Designing a nanobody against a universal stress protein

A binder at this site has to meet two kinds of chemistry side by side. The target, a universal stress protein from Alphaproteobacteria, presents a helical surface rich in charged and polar side chains next to strand and loop residues that are largely hydrophobic. Covering nonpolar surface releases water favorably, while covering a polar group has a cost unless it finds a new partner.

The target sequence is: MRAALRYACRRALHTGGRVALLRVVEPQEVQHFAMIGKMMAEEARQEAETLLERLATEVNETAGELPVLYVREGVPREELLSLIDEEPLISVLVLAAGTGPEGPGPLVSALTGRYVNRLRIPVTIVPGSLSDRAIDDLT

The starting nanobody is: QVQLQESGGGLVQPGGSLRLSCAASGTISRINQLGWYRQAPGKERELVASIFRSGFTLYAESVEGRFTISRDNVKNTLYLQMNSLKPEDTAMYYCRDVPGTSWGQGTQVTVSS

The two are predicted to dock like this:
């Protein structure tokens, strides 16, 4: 997350673009306790909003402009693709990739494989292991 | 889609204050990010203040400490309190759902030198 965020901020700073942050909250399934399920969904959304607010502060400081924040509920791949379709001003997708033996992660794998034809914009995949200096040298 | 209309601009001396209003045609309490933009002559529009669904606020460095964004969810109105105004704050001011694509007429703020 940190490496990809820094890359996006530096690209936006140098191109005059604006960073958009997306957090997708996956639905909770609570078959026996409907009130508990509603409470868990509200808590998950609040946690997503808190995370995005912390990231937004970092983006404002690093990129010099306030970001746009999106909180969606659903399947991460589908909500991401839907947002790109709905927001024509989104021109680049920046994703963090895991660098361990478990691979780059399910979202990167899906968007470089089966679902690549649904993308109308370029995707930049940033290895999570990149240092701040390496990112700065590349941007 | 909620319609937003700006008001409250005017001519003010440096160091003065103005309060801008942004009346909404519908409910604003669920909008993830509301904001105020400004556009000075010959410059691009810039987002200067945001308020998020949680009530968290964030400001551009150029206005932080001087401007305050707030909202009244009962009146469905967004506000921008502008204090310690400088000639550099002269611009047309717009409010918007930040991810939106349409602009209102705006409200002119002029800080005389």
């Amino acid at each position: 997350m940190r490496a990809a965020l820094r890359y996006a901020c530096r690209r936006a700073l140098h191109t005059g673009g604006r960073v958009a942050l997306l957090r997708v909250v996956e639905p909770q399934e609570v078959q026996h306790f409907a009130m508990i399920g509603k409470m868990m969904a509200e808590e998950a959304r609040q946690e997503a909003e808190t995370l995005l607010e912390r990231l937004a502060t970092e983006v404002n400081e690093t990129a010099g402009e306030l970001p746009v924040l999106y909180v969606r509920e659903g399947v991460p791949r589908e909500e991401l693709l839907s947002l790109i379709d709905e927001e024509p001003l989104i021109s680049v997708l920046v994703l963090a990739a895991g660098t361990g033996p478990e691979g780059p992660g399910p979202l990167v794998s899906a968007l470089t494989g089966r679902y690549v034809n649904r993308l109308r914009i370029p995707v930049t995949i940033v290895p999570g292991s990149l240092s701040d200096r390496a990112i700065d040298d590349l941007t | 889609q909620v319609q937003l209309q700006e008001s409250g601009g005017g001519l003010v001396q440096p160091g003065g204050s103005l309060r801008l209003s942004c009346a909404a045609s519908g409910t604003i309490s669920r909008i993830n990010q509301l904001g105020w933009y400004r556009q000075a002559p010959g410059k691009e529009r810039e987002l200067v203040a945001s308020i998020f669904r949680s009530g968290f606020t964030l400001y551009a460095e150029s206005v932080e400490g001087r401007f305050t964004i707030s909202r009244d969810n009962v009146k469905n109105t967004l506000y921008l309190q502008m204090n310690s105004l400088k000639p550099e704050d002269t611009a047309m001011y717009y409010c918007r759902d930040v991810p939106g694509t349409s602009w209102g007429q705006g409200t002119q703020v002029t800080v005389s030198s």

Residues are numbered sequentially along each chain, without an antibody numbering scheme. All structures and binding outcomes here are computed rather than measured.

At the start, the binder's CDR1 reaches target R45, P67 and L69, its CDR2 spans the helical surface and target L66 and L69, and its CDR3 lies against target V68 and Y70. Each trial makes one swap in the current lead, the best design so far.

1. The swap S50W, in CDR2, is predicted to render the binder far less sticky toward the target. Binder S50 only grazes target L66, and with tryptophan there the model cannot place the binder reliably. A reasonable inference is that the space beside this target loop is too tight for an indole ring. Serine stays.

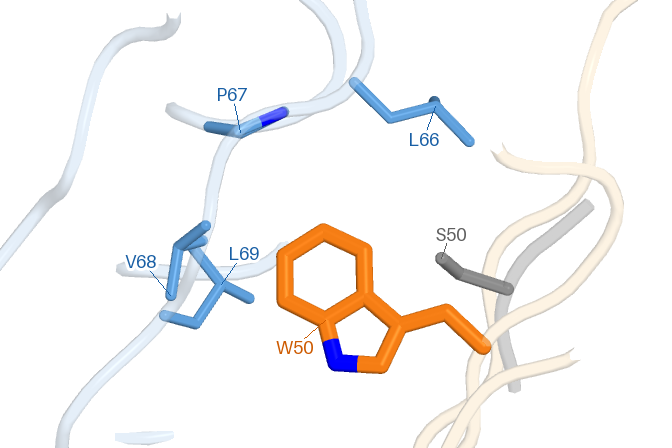
S50W is shown near target L66, P67, V68 and L69, with the old side chain in gray, the new one in orange and target residues in blue. Dashes in these pictures mark polar contacts in a single prediction; the description keeps to bonds found in a majority of the models.

2. Here F56N, also in CDR2, is examined, and predicted binding is diminished by it. Binder F56 rests against target E53, a reminder that glutamate has methylene groups on which a ring can lie. The variant has no dependable pose to inspect, but a short, polar asparagine probably cannot replace that packing. The swap is dropped.

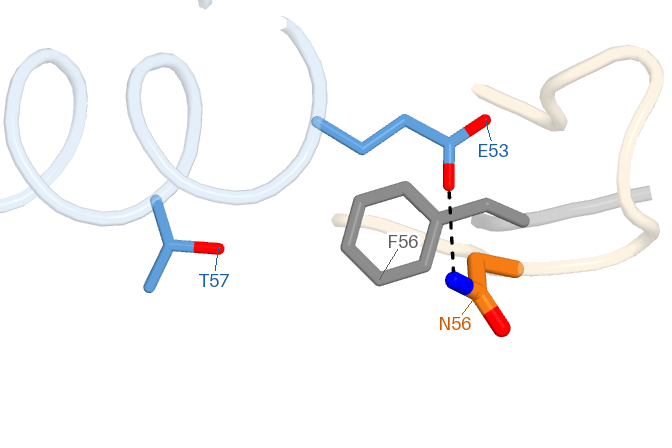
F56N is shown with target E53 and T57.

3. Per the model, binding after R53S moves downward relative to the current lead. Binder R53, in CDR2, sits close to target R45, so removing its positive charge might seem to relieve a repulsion. That contact does not explain the loss, and the serine variant's pose is too uncertain to help. Arginine is retained.

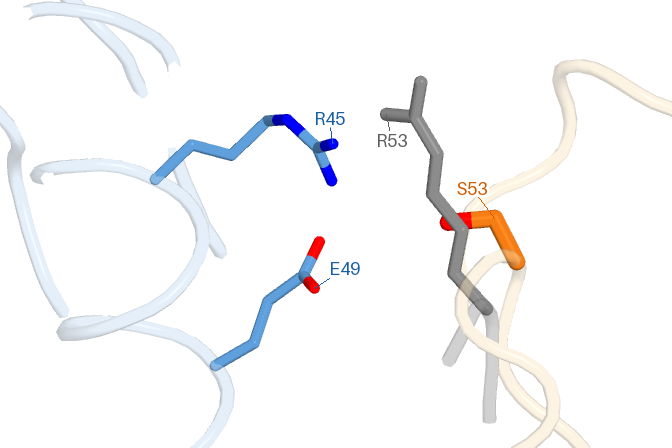
R53S is shown with target R45 and E49.

4. Following L58N, the nanobody is expected to bind far more weakly. Binder L58, in CDR2, lies against target A56, T57, N60 and L66, bridging helix and loop. Asparagine is similar in size but polar, and it yields no trustworthy pose. This suggests that the spot needs a nonpolar side chain, and the starting design remains the current lead.

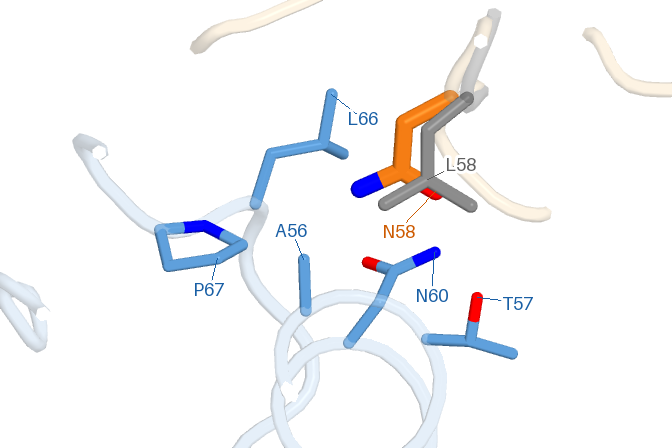
L58N, laid onto the earlier design's pose, is shown with target A56, T57, N60, L66 and P67.

5. In the model, N32L renders the binder stickier toward the target. Binder N32, in CDR1, hydrogen bonds to target R45, whereas leucine settles against target E49, L69 and V71. Elsewhere, binder F52 gains packing on target E53, and binder R53 forms a salt bridge with target E49. Nonpolar burial and these neighboring gains apparently outweigh the lost hydrogen bond. N32L is carried forward.

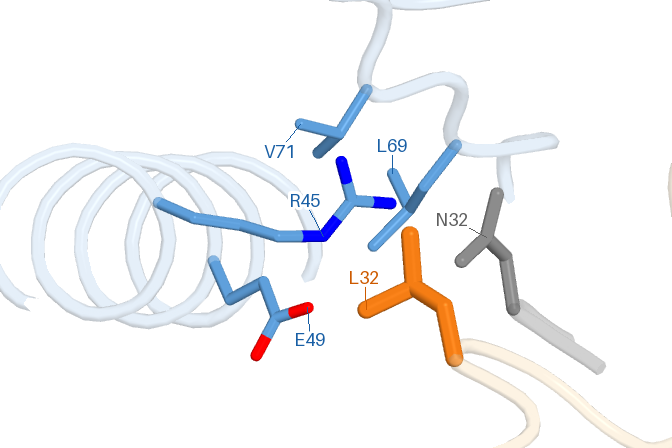
N32L is shown with target R45, E49, L69 and V71.

6. Here the swap is S54K, in CDR2, and computed binding is essentially unaffected. Binder S54 hydrogen bonds to target E53, while the longer lysine bonds to target T50 instead. Trading one polar contact for another seems to come out even, and a positive charge near glutamates does not guarantee a salt bridge. The current lead keeps serine.

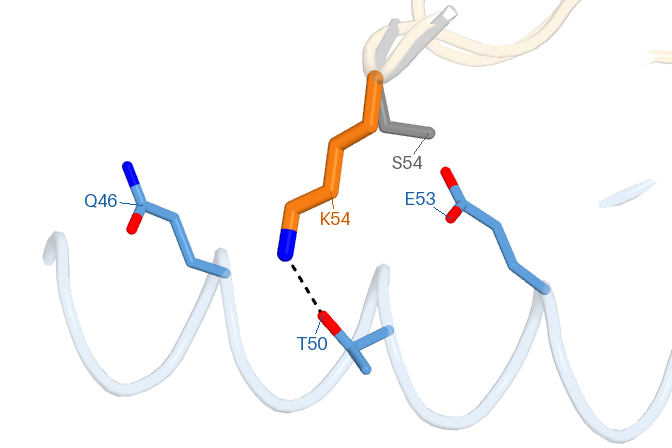
S54K is shown with target Q46, T50 and E53.

7. Predicted binding after F56Y moves neither appreciably up nor down. Tyrosine preserves the ring's contact with target E53 and adds a hydrogen bond to target T57. The new bond may only repay the cost of taking the hydroxyl away from water. Phenylalanine stays in the current lead.

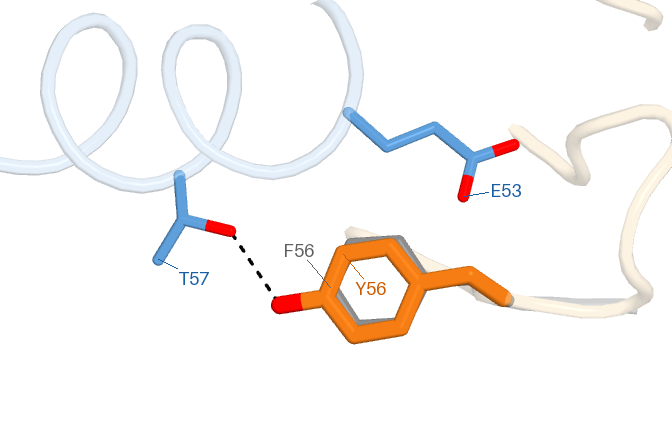
F56Y is shown with target E53 and T57.

8. Following F52M, in CDR2, the nanobody is predicted to bind more strongly. Methionine touches target E53 and L69, just as phenylalanine does, and binder Q33 now also packs against target L69. A flexible, unbranched side chain may fit between helix and strand more easily than a rigid ring, letting nearby residues settle. F52M joins N32L in the current lead.

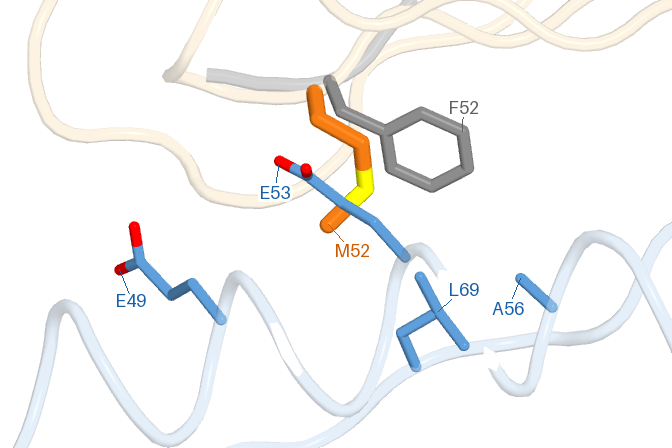
F52M is shown with target E49, E53, A56 and L69.

9. The swap S50K renders the modelled binder far less sticky. Where serine just brushes target L66, lysine makes a hydrogen bond to the backbone of target P67. However, binder Q33 loses its own bond to that backbone, and binder L32 loses the contacts it has by now with target L69 and Y70. As with tryptophan, a large side chain appears to crowd this region, so serine is kept.

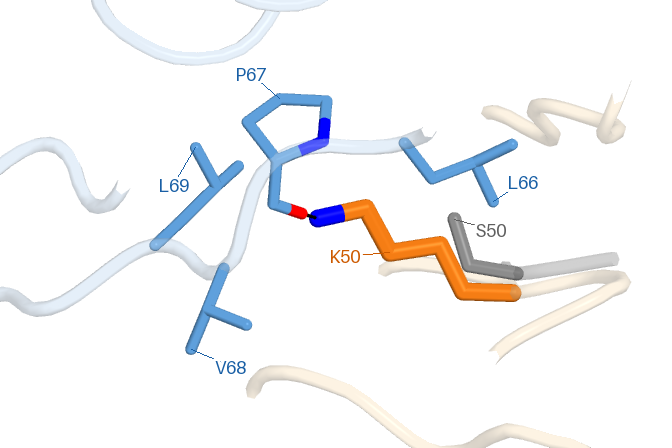
S50K is shown with target L66, P67, V68 and L69.

10. Here P99T, in CDR3, is examined, and predicted binding is enhanced by it. Proline in the current lead lies against target Y70, and threonine does the same, so the contacts do not account for the gain. Releasing proline's backbone constraint might let the loop relax, though that is conjecture. P99T is carried forward with N32L and F52M.

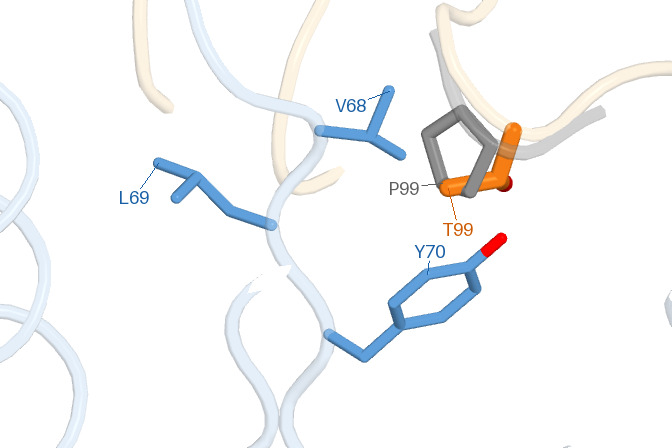
P99T is shown with target V68, L69 and Y70.

11. Per the model, binding moves downward after F56Q. Glutamine hydrogen bonds to target T57 but gives up the ring's packing on target E53. Binder L32 also loses contact with target Y70 and V71, and binder L58 with target T57. Tyrosine bonds to the same threonine without a penalty, which points to the missing ring as the likely cause. The swap is not kept.

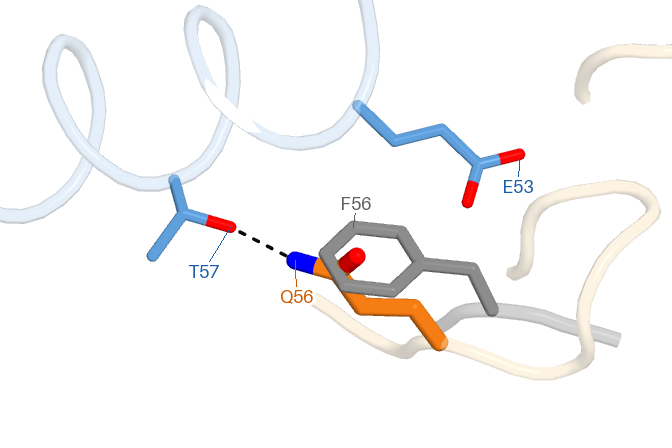
F56Q is shown with target E53 and T57.

12. Following R53Y, the nanobody is expected to bind more weakly. Binder R53 is still near target R45 but also pairs with target E49, whereas tyrosine finds no lasting partner on the target. Losing the salt bridge plausibly contributes, although it cannot be the whole story, since serine also fares worse in a design without that bridge. Arginine stays.

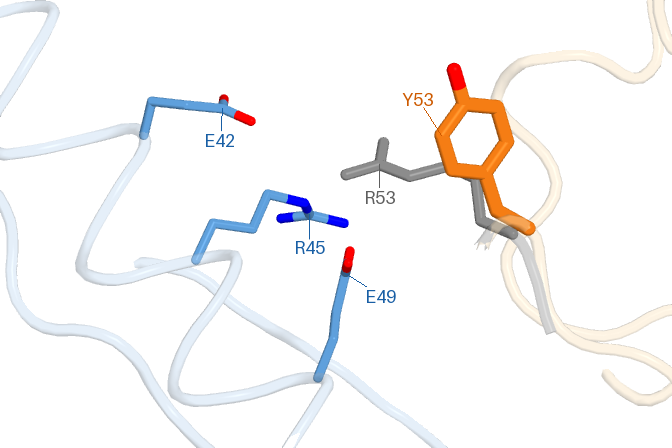
R53Y is shown with target E42, R45 and E49.

13. The swap L32P is computed to render the binder far less sticky. Leucine covers target E49, L69, Y70 and V71, while proline hardly reaches E49, and binder L58 loses its contact with target T57. Proline's compact ring probably leaves the hydrophobic strand uncovered, and it may also distort CDR1. The current lead keeps leucine.

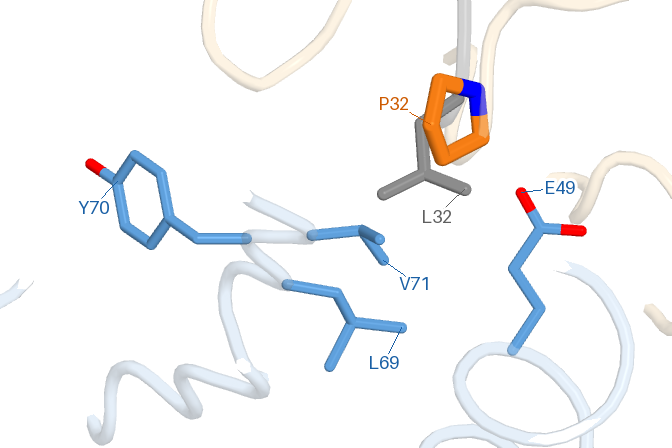
L32P is shown with target E49, L69, Y70 and V71.

14. Here the swap is Y59E, in CDR2, and predicted binding is about unchanged by it. Both tyrosine and glutamate hydrogen bond to target N60 through the binder's backbone. A main-chain contact can survive a large change in side-chain chemistry, which likely explains the tolerance. Tyrosine is retained.

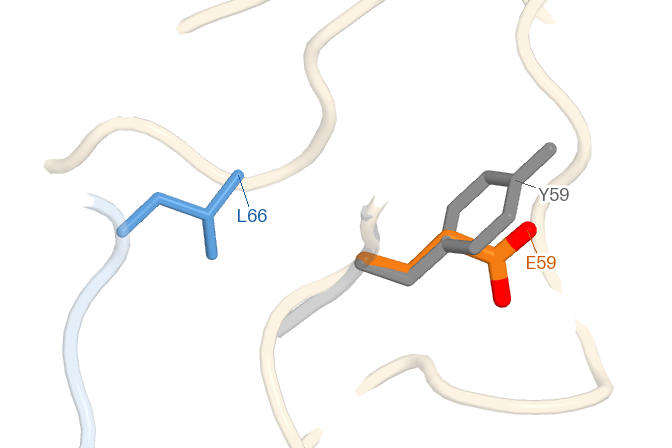
Y59E is shown with target L66.

15. Modelled binding after S54T stays roughly level with the current lead. Threonine keeps serine's hydrogen bond to target E53 and adds packing on target E49, which binder M52 now touches too. The conserved hydroxyl makes this a gentle change, and the added contacts seem to be worth little. The swap is not carried forward.

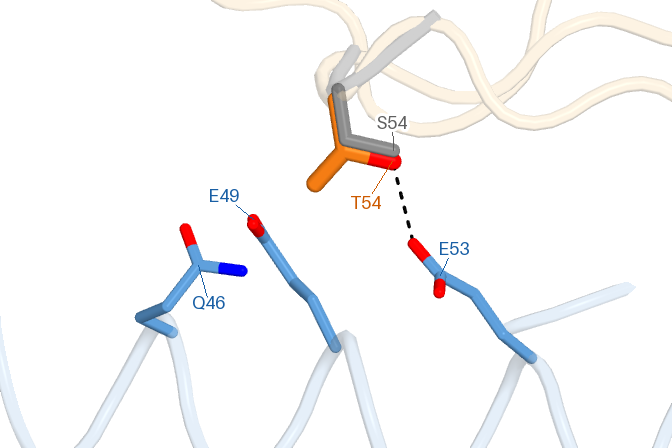
S54T is shown with target Q46, E49 and E53.

16. Following F56E, the nanobody is predicted to bind more weakly. Glutamate makes only glancing contact with target E53, where phenylalanine packs, and binder L32 loses target Y70. Repulsion between carboxylates may contribute, but neutral asparagine and glutamine also fall short, so loss of the ring is the simpler inference. Phenylalanine stays.

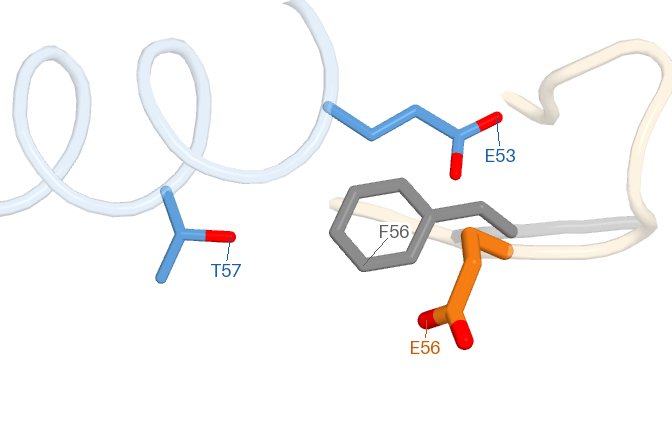
F56E is shown with target E53 and T57.

17. In the model, Q33V renders the binder far less sticky toward the target. Binder Q33, in CDR1, hydrogen bonds to the backbone of target P67 and L69 and also lies against L69. With valine, no reliable bound arrangement emerges. Its short, nonpolar side chain cannot make those bonds, which probably removes an anchor. Glutamine is kept.

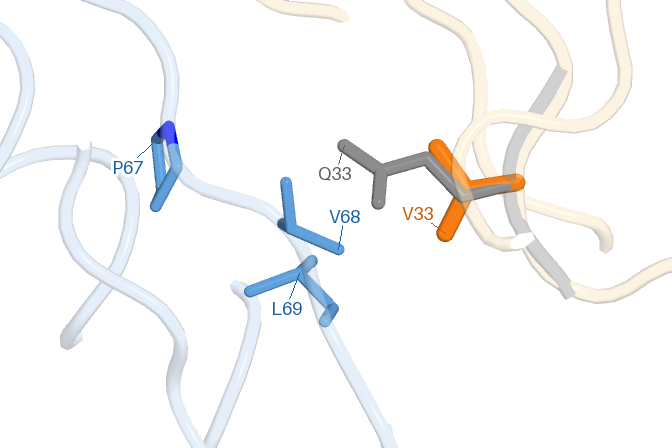
Q33V, laid onto the earlier design's pose, is shown with target P67, V68 and L69.

The best design overall carries N32L, F52M and P99T. It is predicted to bind far better than the starting nanobody, and its interface is modelled with confidence.

Its sequence is: QVQLQESGGGLVQPGGSLRLSCAASGTISRILQLGWYRQAPGKERELVASIMRSGFTLYAESVEGRFTISRDNVKNTLYLQMNSLKPEDTAMYYCRDVTGTSWGQGTQVTVSS

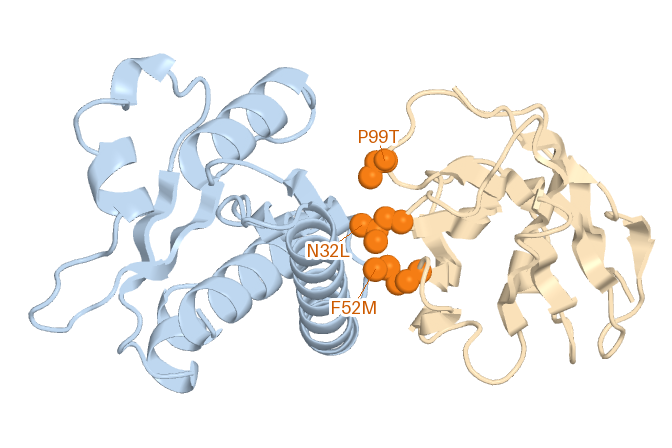
The whole final complex is shown with the target in pale blue, the binder in pale orange and the side chains that differ from the start as orange spheres.

The predictions favor a binder that covers the target's nonpolar surface while satisfying its exposed backbone. Binder position 32 suits a hydrophobic side chain with enough reach for target L69, Y70 and V71, as leucine has. Position 58 favors leucine between helix and loop, position 52 prefers flexible methionine to phenylalanine, and position 56 calls for an aromatic ring, phenylalanine or tyrosine, against target E53.

Among the binder's polar residues, the predictions favor glutamine at 33, bonded to the backbone of target P67 and L69, and arginine at 53, which pairs with target E49 despite the like charge nearby. Threonine is preferred to proline at 99, for reasons the contacts leave open. Positions 54 and 59 tolerate the swaps tried, with no clear gain.

The changes to avoid in the binder, by these predictions, are bulk at 50, proline at 32, a small polar replacement at 58, an amide or acid in place of the ring at 56, and loss of Q33 or R53. A new hydrogen bond is best judged together with the contacts it displaces, since in these models it does not make up for lost packing.